Designing a nanobody against a Hymenobacter QdtA cupin domain protein

The target was a protein from Hymenobacter annotated as a sugar 3,4-ketoisomerase QdtA cupin domain-containing protein, and the sequence used may represent just one domain of it.

Target sequence: MSMFINHESVQGKFEVIDSFAIPRRKEFYLIGLITEGLIQEGWHAHIPLNGSLTLAVKIERVEYVLKAQQEYPVLVIAAQDEELDLLLSLSVGSEQVIISTEGAE

The site lay where helix meets strand. Its helical part comprised the target's E82, E83, D85, L86 and S89, and its strands supplied H46, L49, L53 through K58, I77 and A78, with N6, S52 and Q80 in loops. The binder was a nanobody of 118 residues, numbered here sequentially along the chain and not by an antibody scheme.

Starting design: QVQLQESGGGLVQAGGSLRLSCAASAADSSPFAMGWYRQAPGKERAAAAAALRHGGTLAADSVKGRFTISRDNAKNTVYLQMNSLKPEDTAVYYCAAKLSFRSPTSYWGQGTQVTVSS

Modelled complex:
Amino acid sequence: MSMFINHESVQGKFEVIDSFAIPRRKEFYLIGLITEGLIQEGWHAHIPLNGSLTLAVKIERVEYVLKAQQEYPVLVIAAQDEELDLLLSLSVGSEQVIISTEGAE
Amino acid sequence: QVQLQESGGGLVQAGGSLRLSCAASAADSSPFAMGWYRQAPGKERAAAAAALRHGGTLAADSVKGRFTISRDNAKNTVYLQMNSLKPEDTAVYYCAAKLSFRSPTSYWGQGTQVTVSS
């Protein structure tokens, strides 16, 4: 079941390959591939959770890394304390994340 | 410990809007999460939307695009703006708060009835 996001705010789709945190930087990272559209700093990533719930988080910036001689976009999300613990507990990987200009709805 | 006071429910015609409010009476801490569950007649209570202390938001697919959640940490209050209401949104809406991520305990309000007539 796809997410229902208000209006045509959806700007892209991002397939997550891996995720990790750097707690002392208060940052959480999604490494993946842009499978549709665009990604941009200031937009939001919509991470699917159990069942029909979705977590919307702001993309603080986009970075690029080399991995196995291929360049991958990385979505950087500010997160600290218990919110970082939540993101780590999701074990995000091999998921399709919707990128939109809006937060939750 | 934490007491939750809901307001804003009522009767509205389909296509209309309502705004729910919920204030938490907590001493010095902003809860990790505050949000809304709803229970329609004959259904299990289900999460509708929630706001995290630091800006992340959660929403059920059934309400995305129609419901907007916001939170005022200074007042420990969460708001649910419900637009484009449908008869299937008829339910008792319960405010809930979770003080910390790892706490097993959620605090609940008494519930407010939302009725959407066709």
């Amino acid at each position: 079941m796809s997410m229902f996001i208000n209006h045509e705010s959806v700007q892209g789709k991002f397939e997550v390959i891996d995720s990790f945190a750097i707690p002392r930087r208060k940052e959480f990272y999604l490494i993946g591939l842009i499978t549709e559209g665009l990604i941009q700093e200031g937009w939001h990533a919509h991470i699917p959770l159990n069942g029909s719930l979705t977590l919307a988080v702001k993309i603080e910036r986009v970075e690029y890394v080399l991995k196995a001689q291929q360049e991958y976009p990385v979505l950087v999300i500010a997160a600290q304390d218990e919110e970082l613990d939540l993101l780590l507990s999701l074990s995000v990987g091999s998921e399709q994340v919707i990128i939109s200009t809006e937060g939750a709805e | 410990q934490v007491q939750l006071q809901e307001s804003g429910g009522g009767l509205v015609q389909a296509g209309g809007s309502l705004r729910l409010s919920c204030a938490a009476s907590a001493a010095d801490s902003s809860p990790f999460a505050m949000g809304w569950y709803r229970q329609a007649p004959g259904k299990e209570r289900a999460a509708a939307a929630a706001a995290l202390r630091h800006g992340g938001t959660l929403a059920a697919d059934s309400v995305k695009g129609r419901f907007t959640i916001s939170r005022d940490n200074a007042k420990n209050t969460v708001y649910l703006q419900m637009n484009s209401l449908k008869p299937e949104d008829t339910a008792v809406y319960y405010c809930a708060a979770k003080l910390s991520f790892r706490s097993p305990t959620s605090y609940w309000g008494q519930g407010t009835q939302v009725t959407v007539s066709s």

All the structures and outcomes that follow were predicted by computation, and none was measured in an experiment. The starting design could not be placed on the target with confidence. Each round made one substitution in the best design so far and was compared with that design.

In round 1, the prediction was that binding would weaken if F32P was introduced into the binder's CDR1. Neither version had a reliable pose, so there were no contacts to explain the difference. Proline removes the aromatic ring and restricts the backbone, and either change could have mattered. The starting design was retained.

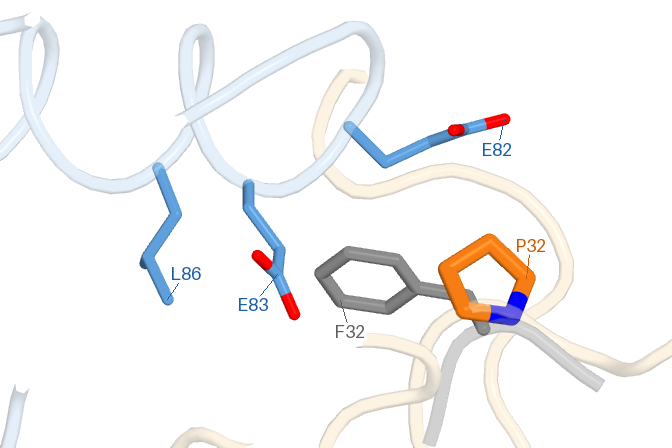
F32P is shown near the target's E82, E83 and L86, with the old side chain gray, the new one orange and target residues blue, as in the other close-ups. These views use one predicted model apiece and draw its polar contacts as dashes; the discussion ignores those that don't recur across predictions.

In round 2, there was reason to expect that A33L, at the next position in CDR1, made binding stronger. The design now took up a defined pose, yet L33 itself made no steady contact with the target, so contacts did not explain the gain. The larger hydrophobic side chain may have acted indirectly, by supporting the binder's own loops. A33L was carried forward.

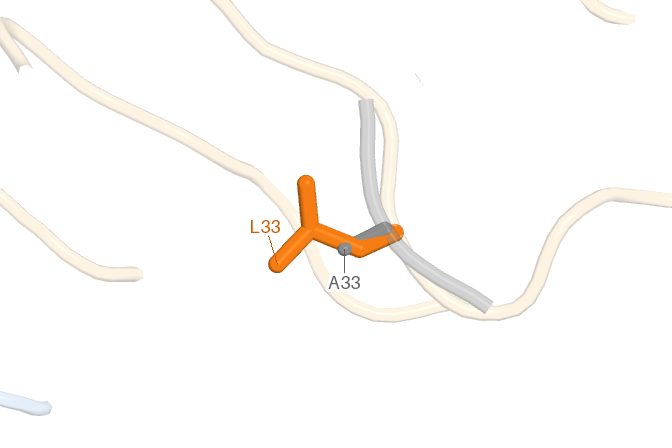
A33L is shown with no target residue close enough to be drawn.

When T57P was introduced into CDR2 in round 3, the predicted complex was much weaker. The binder's T57 had formed a backbone-to-backbone hydrogen bond with the target's A56 and rested against its A104, whereas the variant had no dependable pose. Pairing with a strand calls for an extended backbone with available amide groups. Proline has no amide hydrogen to donate and probably disrupted that pairing. T57 stayed.

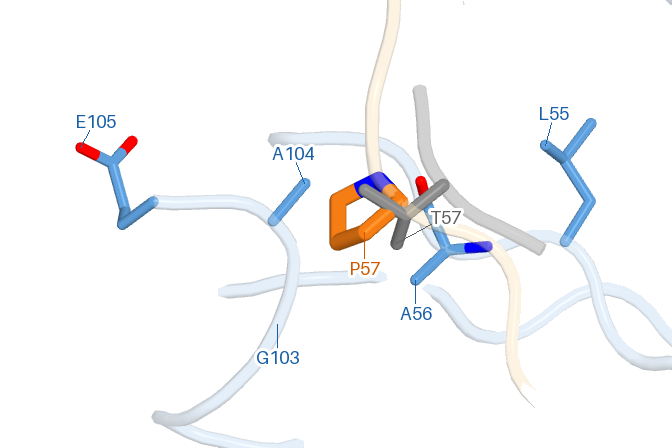
T57P is overlaid on the earlier design's pose, beside the target's L55, A56, G103, A104 and E105.

In round 4, binding was expected to weaken greatly if L52S was introduced into CDR2. The binder's L52 had packed against E83 and L86 on the target's helix, and with serine the placement became uncertain. Leucine can cover both another leucine and the nonpolar stem of a glutamate. A short, polar serine presumably left that surface uncovered, and the substitution was dropped.

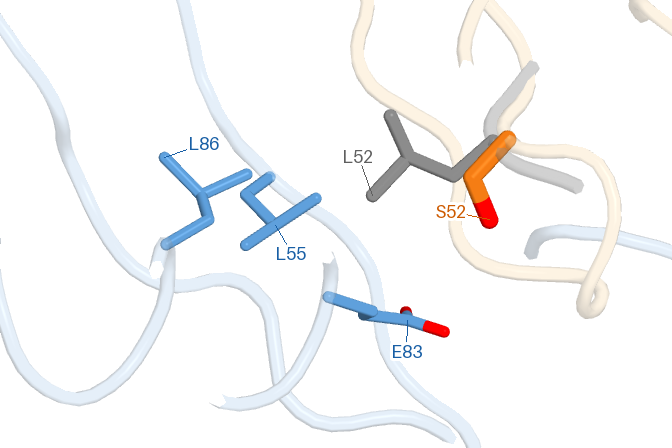
L52S is laid onto the earlier design's pose, with the target's L55, E83 and L86.

Round 5 gave reason to expect that F32L made binding much weaker. In the best design so far, the binder's F32 lay against the target's E82, E83 and L86, but the leucine variant could not be positioned reliably. Since leucine is also hydrophobic, that property alone was apparently insufficient. The broad, flat ring probably spanned this part of the helix in a way that a smaller, branched side chain could not. F32 was kept.

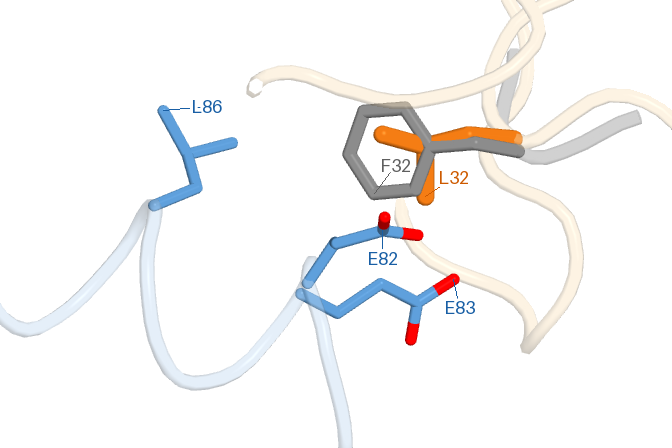
F32L is shown beside the target's E82, E83 and L86.

When S100K was introduced into CDR3 in round 6, the modelled complex was weaker. The binder's S100 had only grazed the target's E82. Lysine might in principle have paired with that carboxylate, but the variant lost its defined pose and no such pair could be established. A nearby opposite charge was evidently no guarantee of a gain, and serine remained.

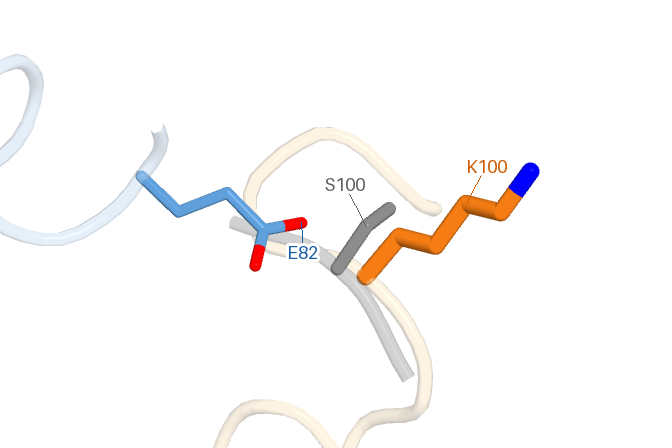
S100K is shown near the target's E82.

In round 7, binding was predicted to weaken if S100E was introduced instead. The light contact between the binder's serine and the target's E82 again gave way to an uncertain pose. Repulsion between glutamates could have contributed, but it could not account for the similar result with lysine. The added bulk, or the cost of accommodating any charge here, fitted both results better. S100E was set aside.

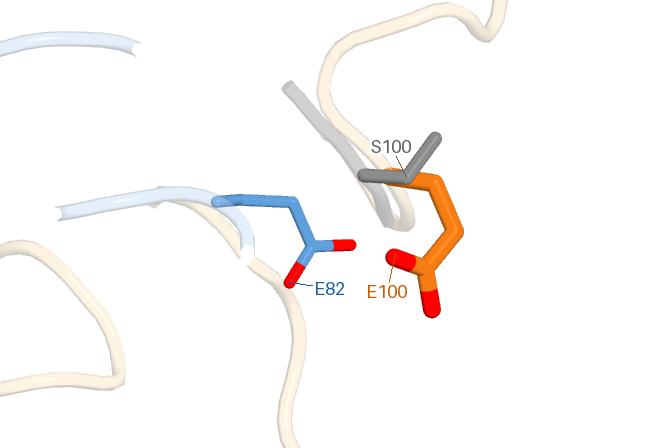
S100E is superimposed on the earlier design's pose, next to the target's E82.

In round 8, there was reason to expect that S100D made binding weaker. Aspartate is shorter than glutamate, yet it too left the binder without a reliable pose in place of serine's slight contact with the target's E82. Taken together, the variants suggested that this position suited a small, uncharged residue, although they did not separate size from charge. The best design so far was unchanged.

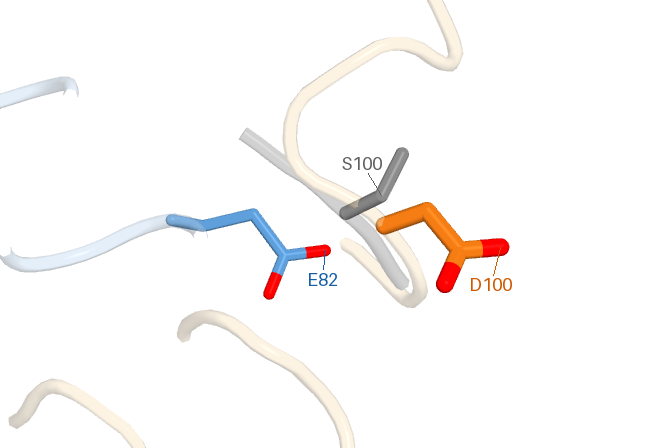
S100D is overlaid on the earlier design's pose, near the target's E82.

When H54I was introduced into CDR2 in round 9, the computed complex was far weaker. The binder's H54 had hydrogen bonded to the target's Q80 and packed against both Q80 and E83. No trustworthy pose remained with isoleucine. Histidine combines a flat packing surface with nitrogens that can form hydrogen bonds, and a branched hydrocarbon offers neither, which likely made it a poor match for this polar patch. H54 was retained.

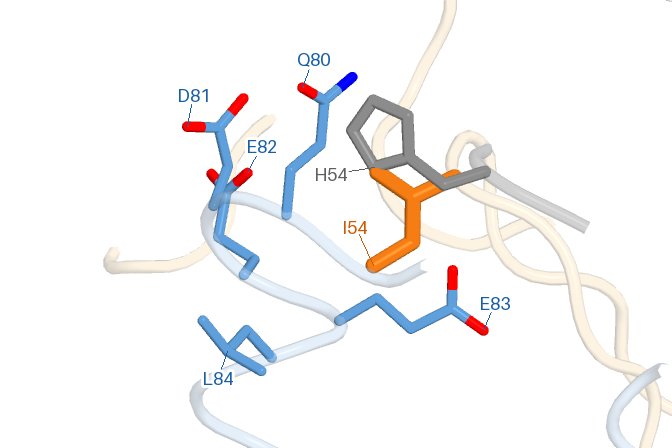
H54I is laid onto the earlier design's pose, with the target's Q80, D81, E82, E83 and L84.

In round 10, binding was expected to improve greatly if L58I was introduced into CDR2. The binder's L58 had packed against the target's L49 and L55, and I58 kept those contacts while also reaching the target's L53. The two side chains are isomers, but isoleucine branches at the beta carbon. That shape seemed to fit the leucine cluster more fully, and it may also have favored the extended backbone needed for the neighboring strand pairing. L58I joined A33L in the best design so far.

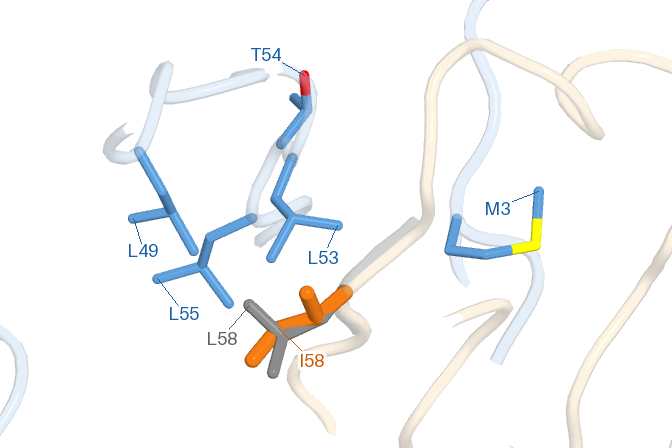
L58I is shown among the target's M3, L49, L53, T54 and L55.

Round 11 gave reason to expect that S106I, in CDR3, made binding neither stronger nor weaker. Neither serine nor isoleucine touched the target consistently at this binder position, so the extra hydrophobic surface apparently found nothing on the target to bury. The substitution was not carried forward.

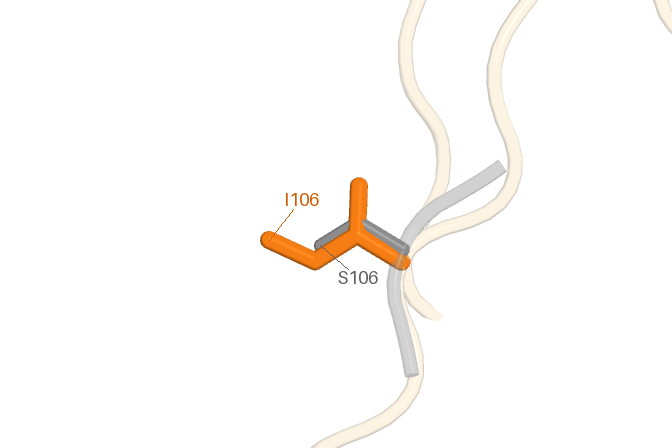
S106I is shown with no target residue near enough to appear.

When F32R was introduced in round 12, the predicted complex was much weaker. The packing of the binder's F32 against the target's E82, E83 and L86 was lost along with the defined pose. Although arginine is complementary in charge to the glutamates, a flexible, charged side chain is a poor cover for L86. Like the proline and leucine variants, this one suggested that the aromatic ring itself mattered, and F32 stayed.

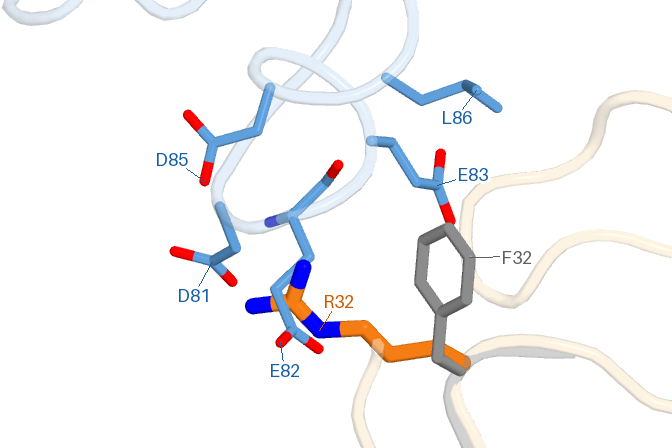
F32R is superimposed on the earlier design's pose, by the target's D81, E82, E83, D85 and L86.

In round 13, the prediction was that binding would weaken sharply if I58V was introduced. The binder's I58 had lain against the target's L49, L53 and L55, while the valine variant had no settled position. Valine keeps the beta branch but is one carbon shorter. Branching alone was therefore unlikely to explain the advantage of isoleucine, whose reach into the cluster also appeared necessary. I58 was kept.

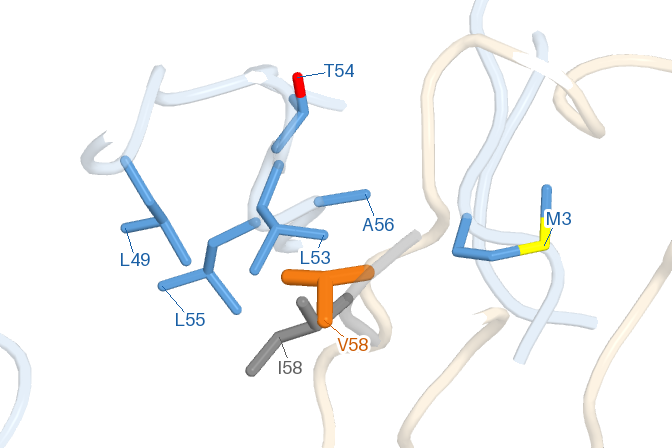
I58V is overlaid on the earlier design's pose, with the target's M3, L49, L53, T54, L55 and A56.

In round 14, there was reason to expect that R53Y, in CDR2, left binding about as strong as before. The binder's R53 had formed a salt bridge with the target's E82 and a hydrogen bond from its backbone to the target's E83, whereas tyrosine made no steady contact. The contacts did not explain why this loss cost so little. One possibility is that the salt bridge was exposed to water, where such pairs often contribute only modestly. With no gain from the change, R53 remained.

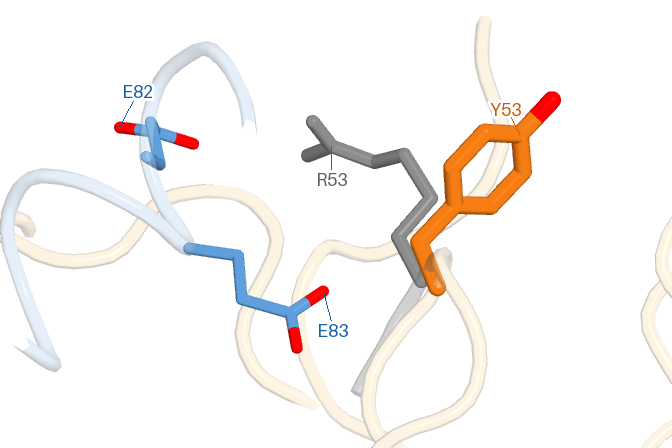
R53Y is shown beside the target's E82 and E83.

When G55N was introduced into CDR2 in round 15, the modelled complex was tighter. The binder's G55 had merely brushed the target's E83 and A104. In a shifted pose, N55 packed against the target's V57 and hydrogen bonded to the backbone of its K58 and A78, while the backbone of N55 bonded to the target's E83. Asparagine tolerates many of the turn conformations that glycine adopts, and its amide can both donate and accept hydrogen bonds. It probably helped by engaging target backbone groups that glycine could not reach. G55N was added to the best design so far.

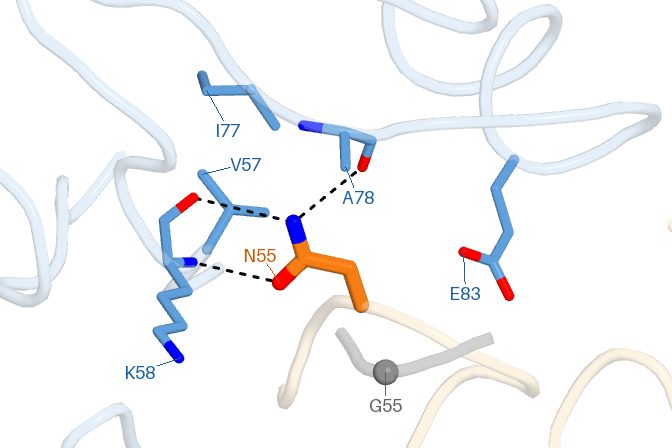
G55N is shown with the target's V57, K58, I77, A78 and E83.

In round 16, binding was predicted to stay about the same if F101L was introduced into CDR3. The pose shifted, but leucine, like phenylalanine, packed against the target's E82, D85 and L86 and kept a hydrogen bond from its backbone to E82. The same exchange had been costly at binder position 32, whereas here a sizable hydrophobic side chain appeared sufficient without a ring. F101 was retained.

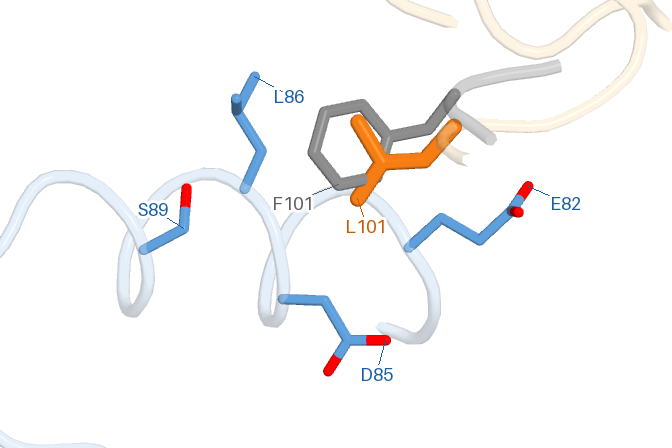
F101L is shown against the target's E82, D85, L86 and S89.

Round 17 gave reason to expect that L52K made binding far weaker. The binder's L52 had rested on the target's E83 and L86, and the lysine variant could not be placed with confidence. Any attraction to E83 seemingly failed to repay the cost of putting a charge against nonpolar surface. Together with the serine variant, this pointed to a need for hydrophobic packing, and leucine stayed.

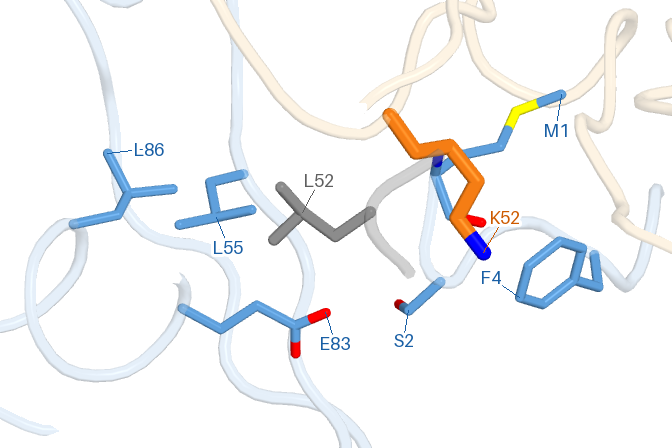
L52K is laid onto the earlier design's pose, near the target's M1, S2, F4, L55, E83 and L86.

When I58N was introduced in round 18, the computed complex was much weaker. The packing of the binder's I58 against the target's L49, L53 and L55 gave way to an unreliable pose. Asparagine had suited binder position 55, where it found hydrogen bonding partners, but leucine side chains offer an amide none. As with valine, the cluster was probably left without an adequate nonpolar partner. I58N was discarded.

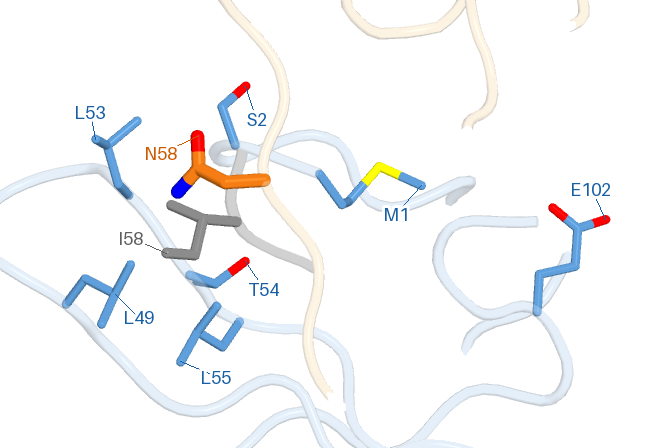
I58N is shown with the target's M1, S2, L49, L53, T54, L55 and E102.

In round 19, binding was expected to stay about the same if A50L was introduced into CDR2. Neither residue made steady contact with the target. The pose shifted and the binder's D61 gained a hydrogen bond to the target's T54, but this brought no overall predicted benefit, and A50 was kept.

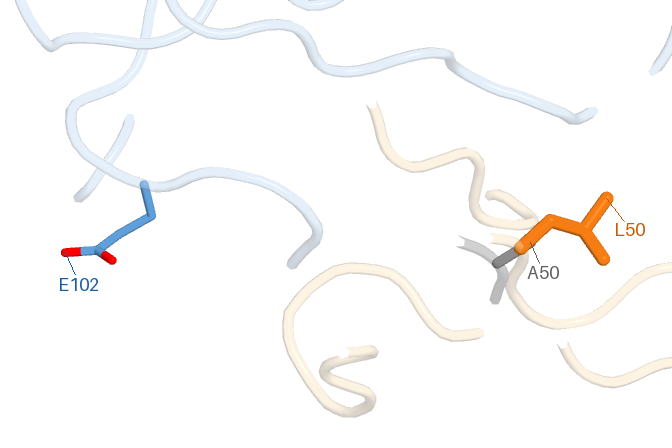
A50L is shown near the target's E102.

The best design overall was the one from round 15, carrying A33L+G55N+L58I. It had a confidently modelled interface and was predicted to bind far better than the starting design.

Final design: QVQLQESGGGLVQAGGSLRLSCAASAADSSPFLMGWYRQAPGKERAAAAAALRHNGTIAADSVKGRFTISRDNAKNTVYLQMNSLKPEDTAVYYCAAKLSFRSPTSYWGQGTQVTVSS

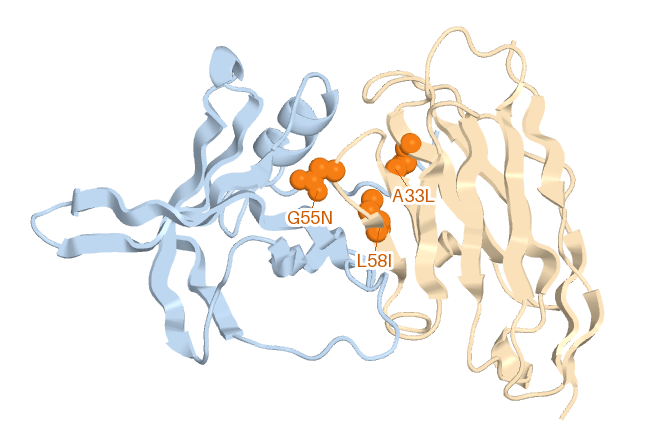
The whole final complex is shown with the target pale blue, the binder pale orange and the side chains that differ from the start as orange spheres.

Against this target, the predictions favored a binder that paired with the strand and covered the adjacent helix. Along the strand, the backbones of the binder's T57, A59 and D61 hydrogen bonded to the backbones of the target's A56, T54 and S52, respectively. Isoleucine was the preferred side chain at binder position 58, against the target's L49, L53 and L55, with the binder's framework residue A47 also resting on L53. Over the helix around the target's L86, the predictions favored an aromatic ring at binder position 32, a hydrophobic leucine at 52, and either phenylalanine or leucine at 101. Polar side chains were favored where they had specific partners, with the binder's H54 at the target's Q80 and its N55 at the backbone of the target's K58 and A78. Leucine was preferred to alanine at binder position 33 despite making no steady contact, while the salt bridge from the binder's R53 appeared dispensable.

The changes to avoid, according to the same predictions, were proline at binder position 57, loss of the ring at 32 or of the histidine at 54, a polar or charged residue at 52, a shorter or polar residue at 58, and a charge of either sign at 100. Although the target's helix was acidic, adding positive charge at binder positions 32, 52 or 100 weakened predicted binding each time, and extra hydrophobic bulk at 50 or 106 gained nothing.